Editing a minibinder against a cupin barrel protein

We start with a 64-residue minibinder that has no settled place on its target: the prediction cannot dock it with confidence. That target is a Cupin 2 conserved barrel domain-containing protein from Rhodobacterales, possibly just one domain of it.

The target: MDIFKGRKAMKHVRICADANGGSYIAEGSWPLKKGNFTPPSPSGYSVTDTLCATGVLMMHHPAGYRDEWHCAPAPVLGTVLTGAVRIQTSDGDSRVLSPGDQFAAADLTGKGHKMEGVDGTAYDLMLVVLAARPDTPFGGGVK

The starting binder: MSDNFFELDDEKKDRKIKEFIFFWLIGQGKDPSDEVVEELAEKVKKRLPTSGFFPWLRKFLEKQ

Predicted complex (target, then binder):
């Protein structure tokens, strides 16, 4: 059970490439630190480090939508807005994400991943395309 | 599986090429307009490899 009081990090599903052209799922994490936005915001909140993004978009996937295997062309942070989605990696692993859950597509090479709506249902995503920089939290190699 | 690309019909190949280019351009902070995407997609289609499509495509785009 995930208790939010005293939270030290926010978790997400991280999709990674291995050295052999495969993909796998890891647990991603964003550390939280005390928020330092001074007036007008009162203290007591926590924030991650800032992520530089180059674009944001919303995607609607109708019922019956079938994805194909693909790697991420750029590092992407995704948030499930509606529906439930299953992410598959080439090693045979998978995860089901529900509204509010996040994934990081960091499989920039290799076979990549595939997504589909749970039970073939529709789903909506918000995608934030992150800047390709060495300090992007998805790991090295993206510049 | 990157080789799954080569099994797609022409319409699906075109869509996958354009989708990759679109997100790649955004990630680079470059213009992702339909005109730019279509121009690059045509260059890609003229030089398709026999295997390893997405790793090849990334390297191709980095040269542009």
């Amino acid at each position: 059970m995930d208790i939010f009081k005293g939270r030290k990090a926010m978790k997400h599903v991280r999709i990674c490439a291995d050295a052999n052209g495969g993909s796998y799922i890891a647990e991603g994490s964003w550390p939280l630190k005390k928020g330092n936005f001074t007036p007008p915001s009162p203290s007591g909140y926590s924030v991650t480090d800032t992520l530089c993004a180059t674009g944001v978009l919303m995607m609607h996937h109708p019922a019956g939508y079938r994805d194909e295997w693909h790697c991420a062309p750029a590092p992407v942070l995704g948030t499930v807005l509606t529906g439930a989605v299953r992410i598959q990696t080439s090693d045979g692993d998978s995860r089901v994400l529900s509204p509010g859950d996040q994934f990081a597509a960091a499989d920039l090479t290799g076979k990549g991943h595939k997504m589909e709506g749970v039970d073939g249902t529709a789903y909506d995503l918000m995608l934030v395309v992150l800047a390709a920089r060495p300090d992007t939290p998805f790991g090295g190699g993206v510049k | 599986m990157s080789d799954n690309f080569f099994e797609l019909d022409d319409e699906k190949k075109d869509r996958k090429i354009k989708e990759f280019i679109f997100f790649w351009l955004i990630g680079q902070g470059k213009d992702p307009s339909d005109e730019v995407v279509e121009e690059l997609a045509e260059k890609v289609k003229k030089r398709l490899p026999t295997s390893g499509f997405f790793p090849w495509l990334r390297k191709f785009l980095e040269k542009q």

Every structure and outcome here comes from computation, with no assay behind it. Each candidate is built on the current lead, the best design so far, and compared with it. Edits are always in the binder.

1. Our first candidate is Asn4Trp, in the binder's opening loop, where Asn4 has no contacts we can assign. The complex is likely no different in strength from that of the starting design. The binder's position stays uncertain, so we keep Asn4.

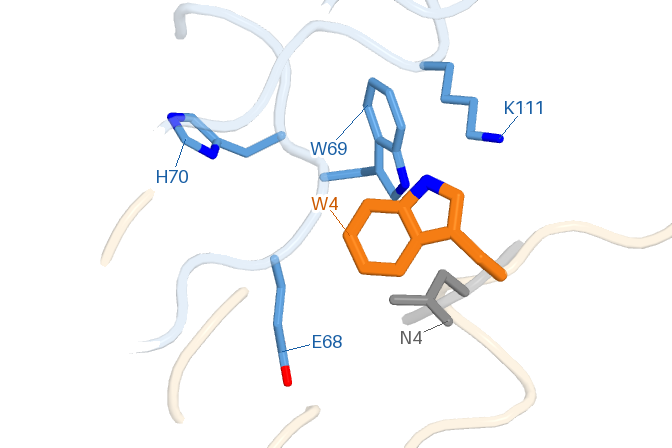
Asn4Trp near target Glu68, Trp69, His70 and Lys111, with the old side chain gray, the new one orange and target residues blue. In every panel, a dashed line is a polar contact in that particular model; the description keeps to bonds found in a majority of the models.

2. Next comes Lys16Arg+Phe20Pro+Arg58Glu, two edits in helix 1 and one in helix 3, all at residues without known partners. Against the current lead, predicted binding is weaker. The binder is still unplaced. Proline could disrupt helix 1, but we cannot separate the three effects.

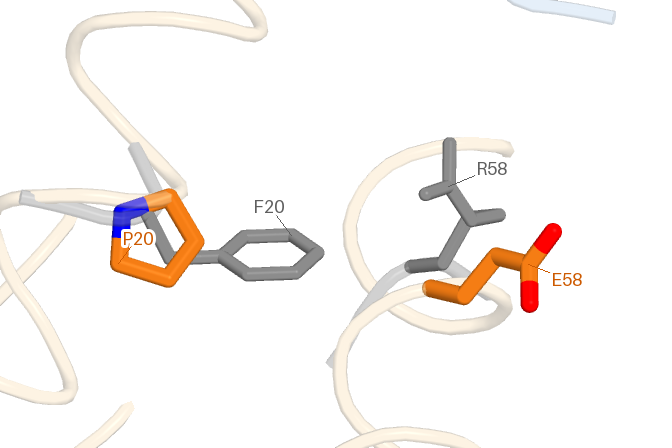
Arg58Glu and Phe20Pro, with the old binder laid onto the new pose and no target residue close enough to draw.

3. Ile26Phe puts an aromatic ring in helix 1, replacing a branched side chain whose contacts are likewise unknown. The binder's modelled hold loosens. With neither version reliably docked, contacts cannot tell us why.

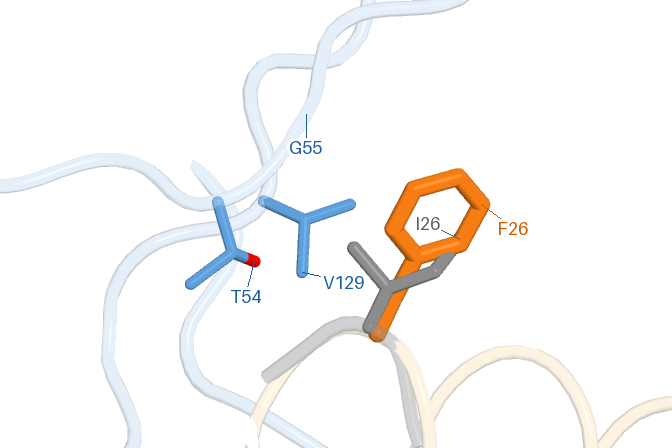
Ile26Phe beside target Thr54, Gly55 and Val129.

4. Phe20Trp enlarges a helix 1 ring that has no assignable partner. The predicted binding call is a gain. The binder now settles into place, with Trp20 resting against target Cys71 and Pro73 and hydrogen bonding to the Cys71 backbone. Tryptophan's broader face and its ring NH, which phenylalanine lacks, probably anchor it to this loop. This candidate becomes the current lead.

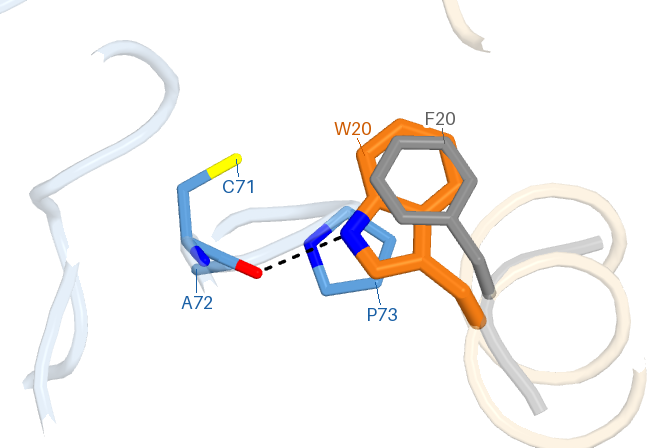
Phe20Trp beside target Cys71, Ala72 and Pro73.

5. Now consider Leu8Ala+Lys12Asn+Arg58Lys. Leu8, in the opening loop, lies against target Glu68, which Lys12 in helix 1 just grazes. Arg58 hydrogen bonds to the backbone of target Ala72, Pro73 and Leu108. The complex is likely far looser than with the current lead, and the docking becomes unreliable. Lysine keeps the charge but may not reproduce arginine's spread of hydrogen bonds, though either other edit could contribute.

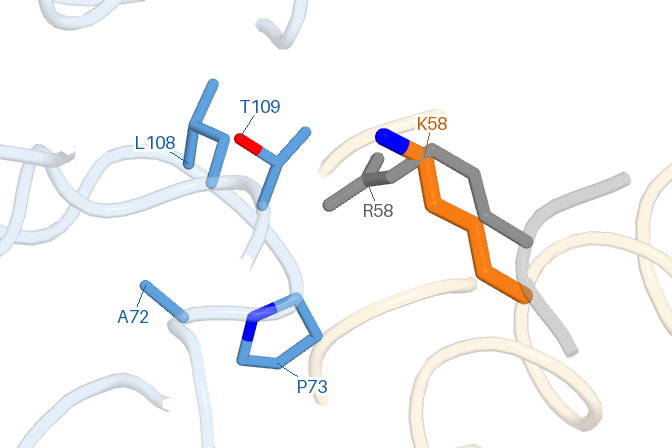
Arg58Lys beside target Ala72, Pro73, Leu108 and Thr109.

6. Phe22Ala removes a helix 1 ring that leans on Leu57, in a target strand. Compared with the current lead, binding is predicted to be weaker. The binder loses its defined position, presumably because a methyl group cannot cover that leucine.

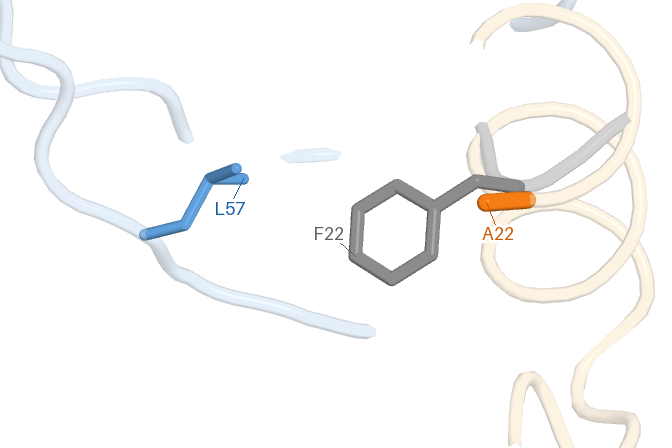
Phe22Ala beside target Leu57.

7. Met1Glu changes the binder's very first residue, which rests against target Lys111. The predicted hold is essentially unchanged. Glu1 finds no lasting partner, despite a charge that could pair with lysine, suggesting this tip contributes little. Met1 stays.

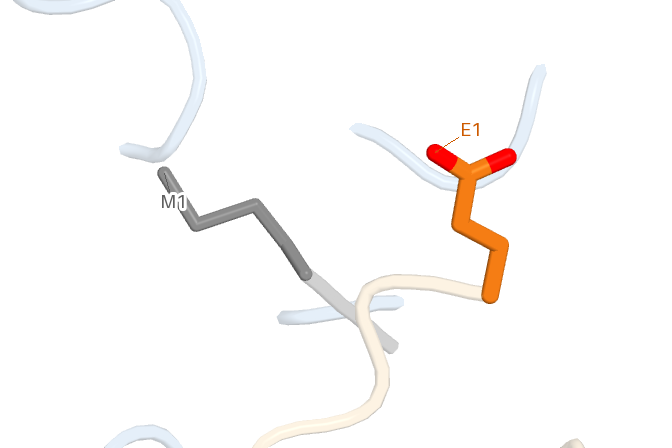
Met1Glu, with the old binder laid onto the new pose and no target residue near enough to show.

8. Gln28Met sits late in helix 1, where the glutamine only brushes target Ala132. The computed call on binding is a loss. Methionine brushes the same alanine just as lightly, so the contacts leave this result unexplained.

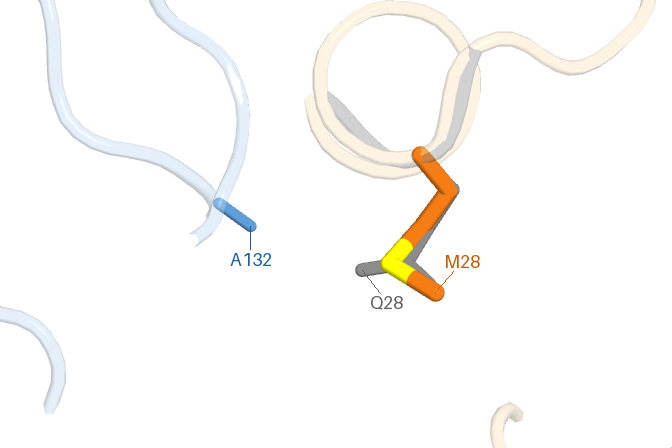
Gln28Met beside target Ala132.

9. We return to position 26 with Ile26His. In the current lead, the isoleucine nestles against target Thr54 and Val129, and its backbone hydrogen bonds to Thr54. The complex is likely much looser, and the binder can no longer be placed. Since phenylalanine also fared worse, this strand surface probably prefers a compact, branched hydrophobe to a flat ring.

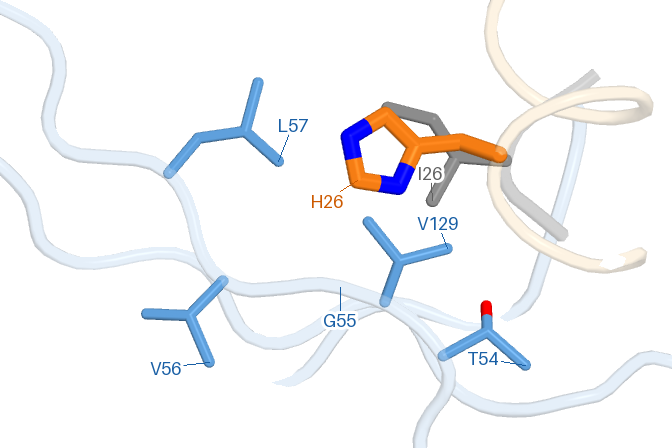
Ile26His beside target Thr54, Gly55, Leu57 and Val129.

10. Trp20Met replaces the ring that meets target Cys71 and Pro73 and bonds to the Cys71 backbone. Next to the current lead, modelled binding is far weaker. The docking falls back into doubt. Like the original phenylalanine, methionine has no side-chain donor, so hydrophobicity alone seems insufficient here.

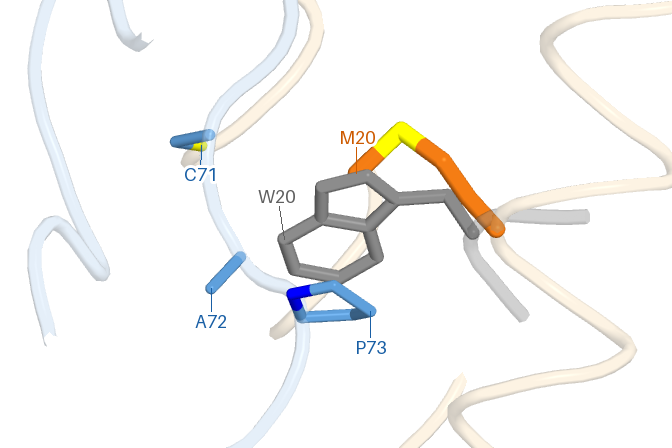
Trp20Met beside target Cys71, Ala72 and Pro73.

11. Phe23Val shrinks a helix 1 residue that sits among target Leu57, Pro73, Leu127 and Val129. The expected hold loosens, and no dependable arrangement emerges. Valine is probably too short to fill this hydrophobic patch between the strands and the loop.

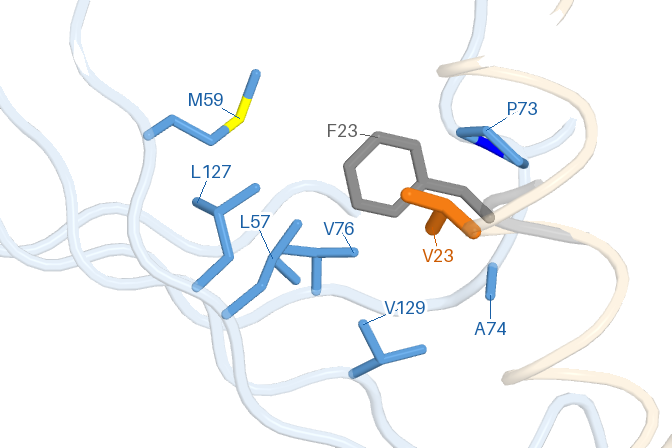
Phe23Val among target Leu57, Pro73, Leu127 and Val129.

12. Arg58Val changes, on its own, the helix 3 residue that bonds to the backbone of target Ala72, Pro73 and Leu108. The predicted call is a large loss, with the binder's position again unresolved. Valine has neither arginine's reach nor its donors, so the bridge between those two target loops probably matters greatly.

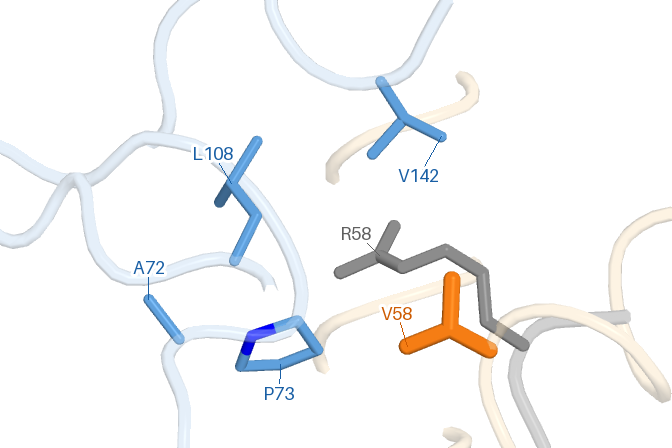
Arg58Val beside target Ala72, Pro73 and Leu108.

13. Here we have Lys12Met+Ser51Gly+Gly52Gln. Lys12 makes only glancing contact with target Glu68, while Ser51 and Gly52, in the loop before helix 3, have no steady partners. The complex is likely far tighter than with the current lead.

Met12 lies against target Arg66 and Glu68. Gln52 hydrogen bonds to the backbone of target Gly21 and touches Gly110, while Gly51 stays clear. Elsewhere, binder Glu19 gains a hydrogen bond to target Tyr65, Trp20 adds contact with His70 and Ala72, and binder Phe54 leaves Cys71. Better seating at two separate edges may explain the gain, though no single edit can claim it. All three go forward in the current lead.

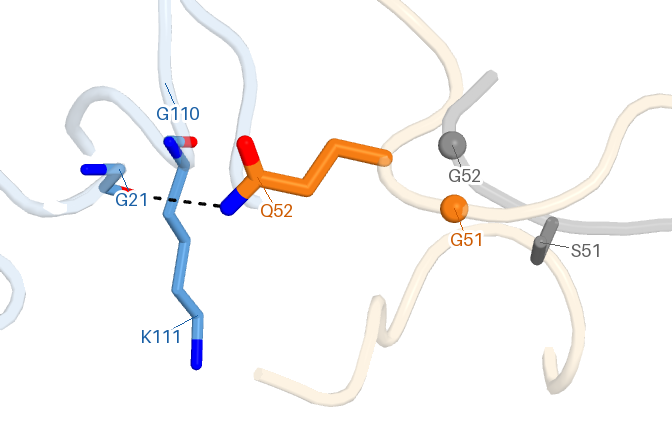
Gly52Gln and Ser51Gly near target Gly21, Gly110 and Lys111.

14. Phe54Met exchanges a helix 3 ring, which rests on target His70, for a flexible chain. Set against the current lead, predicted binding is far weaker, and the placement turns uncertain. A flat aromatic face may be what the histidine needs, or the ring may brace the binder's own fold.

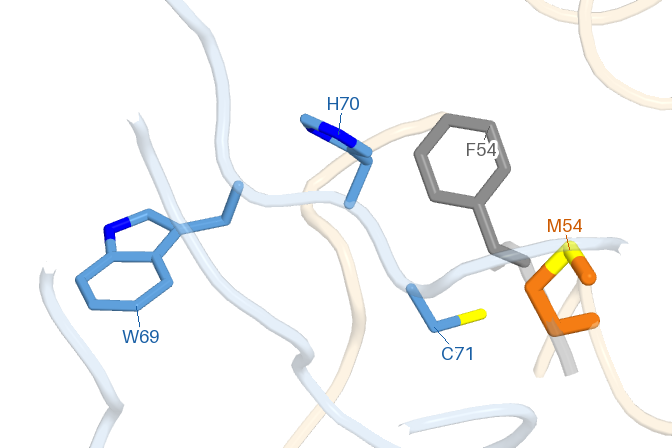
Phe54Met beside target Trp69, His70 and Cys71.

15. Lys16Met takes the charge off a helix 1 residue that forms a salt bridge with target Asp67 and lies along Glu68. The modelled hold tightens greatly. Met16 keeps the Glu68 contact and adds His70. Binder Met12 picks up Asp67, while Trp20 stops pressing on Cys71 but keeps its hydrogen bond. Close nonpolar contact with this loop seems worth more than the salt bridge, perhaps because burying a charge is costly. This is now the current lead.

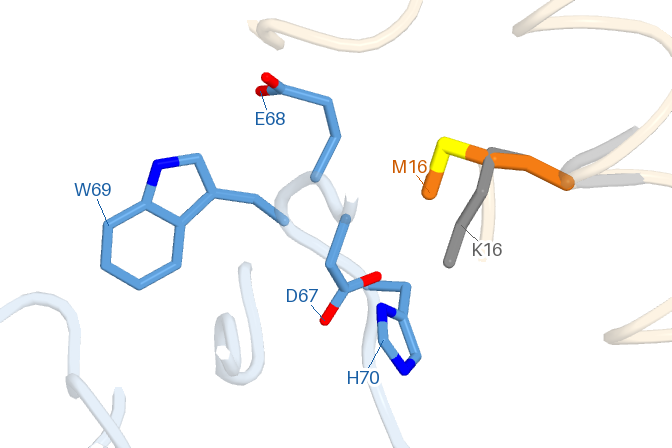
Lys16Met beside target Asp67, Glu68 and His70.

16. Asp9Gln+Glu19Lys+Arg58Glu alters three charged residues. Asp9, in the opening loop, forms a salt bridge with target Arg66. Glu19 bonds to target Tyr65, and Arg58 to the backbone of Ala72, Pro73 and Leu108. The computed call is a large loss, and the binder has no clear seat. Glutamate cannot donate to backbone carbonyls, which fits the other Arg58 results, but the blame may be shared.

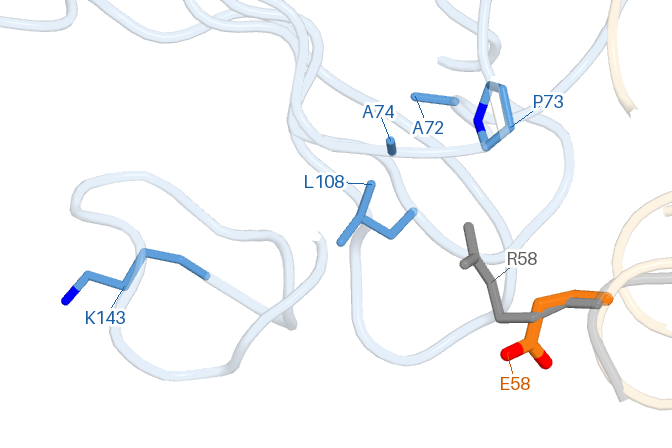
Arg58Glu near target Ala72, Pro73, Leu108 and Lys143.

17. Phe54Leu puts a branched side chain in place of the ring against target His70. The complex is likely much looser than with the current lead, and the docking is again in doubt. Leucine and methionine both preserve hydrophobicity, so the ring's shape or size is probably what counts.

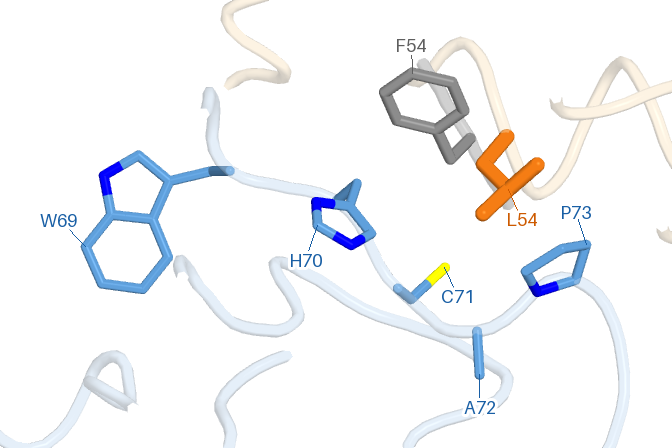
Phe54Leu beside target His70, Cys71 and Pro73.

The best design overall is candidate 15, which carries Lys12Met+Lys16Met+Phe20Trp+Ser51Gly+Gly52Gln. Its interface is modelled with confidence, and its predicted binding is far stronger than at the start.

The final binder: MSDNFFELDDEMKDRMIKEWIFFWLIGQGKDPSDEVVEELAEKVKKRLPTGQFFPWLRKFLEKQ

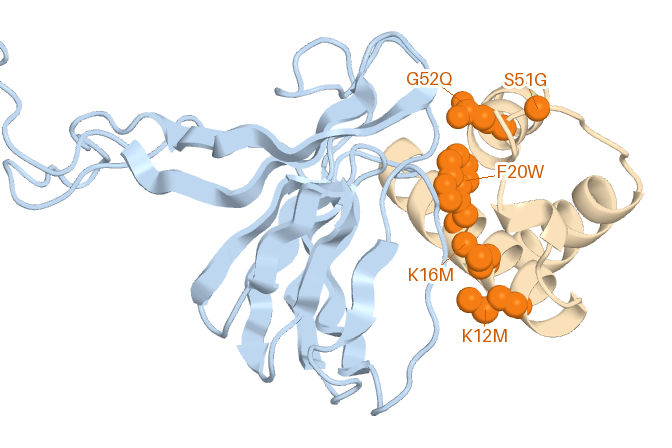
The whole final complex, with the target pale blue, the binder pale orange and the side chains that differ from the start as orange spheres.

So what does this target want? The predictions favor a binder that grips the target loop from Tyr65 to Pro73 and covers the neighboring strands. On the loop, they favor tryptophan at binder position 20 and arginine at 58, both able to donate hydrogen bonds to the target backbone, along with phenylalanine at 54 and methionine at 16 against target His70. On the strands, they favor phenylalanines at 22 and 23 and isoleucine at 26, covering target Leu57, Leu127, Val129 and Thr54.

Around that core, the favored design has Met12, Gly51 and Gln52, tested only together, and polar links from Asp9 to target Arg66 and Glu19 to target Tyr65, neither tested alone. The edits at positions 1 and 4 make little difference. The predictions argue against shrinking the aromatic side chains, putting a ring at 26, replacing Arg58 or placing methionine at 28. They also caution against choosing by charge alone: facing target Asp67 and Glu68, methionine at 16 is predicted to bind far better than lysine.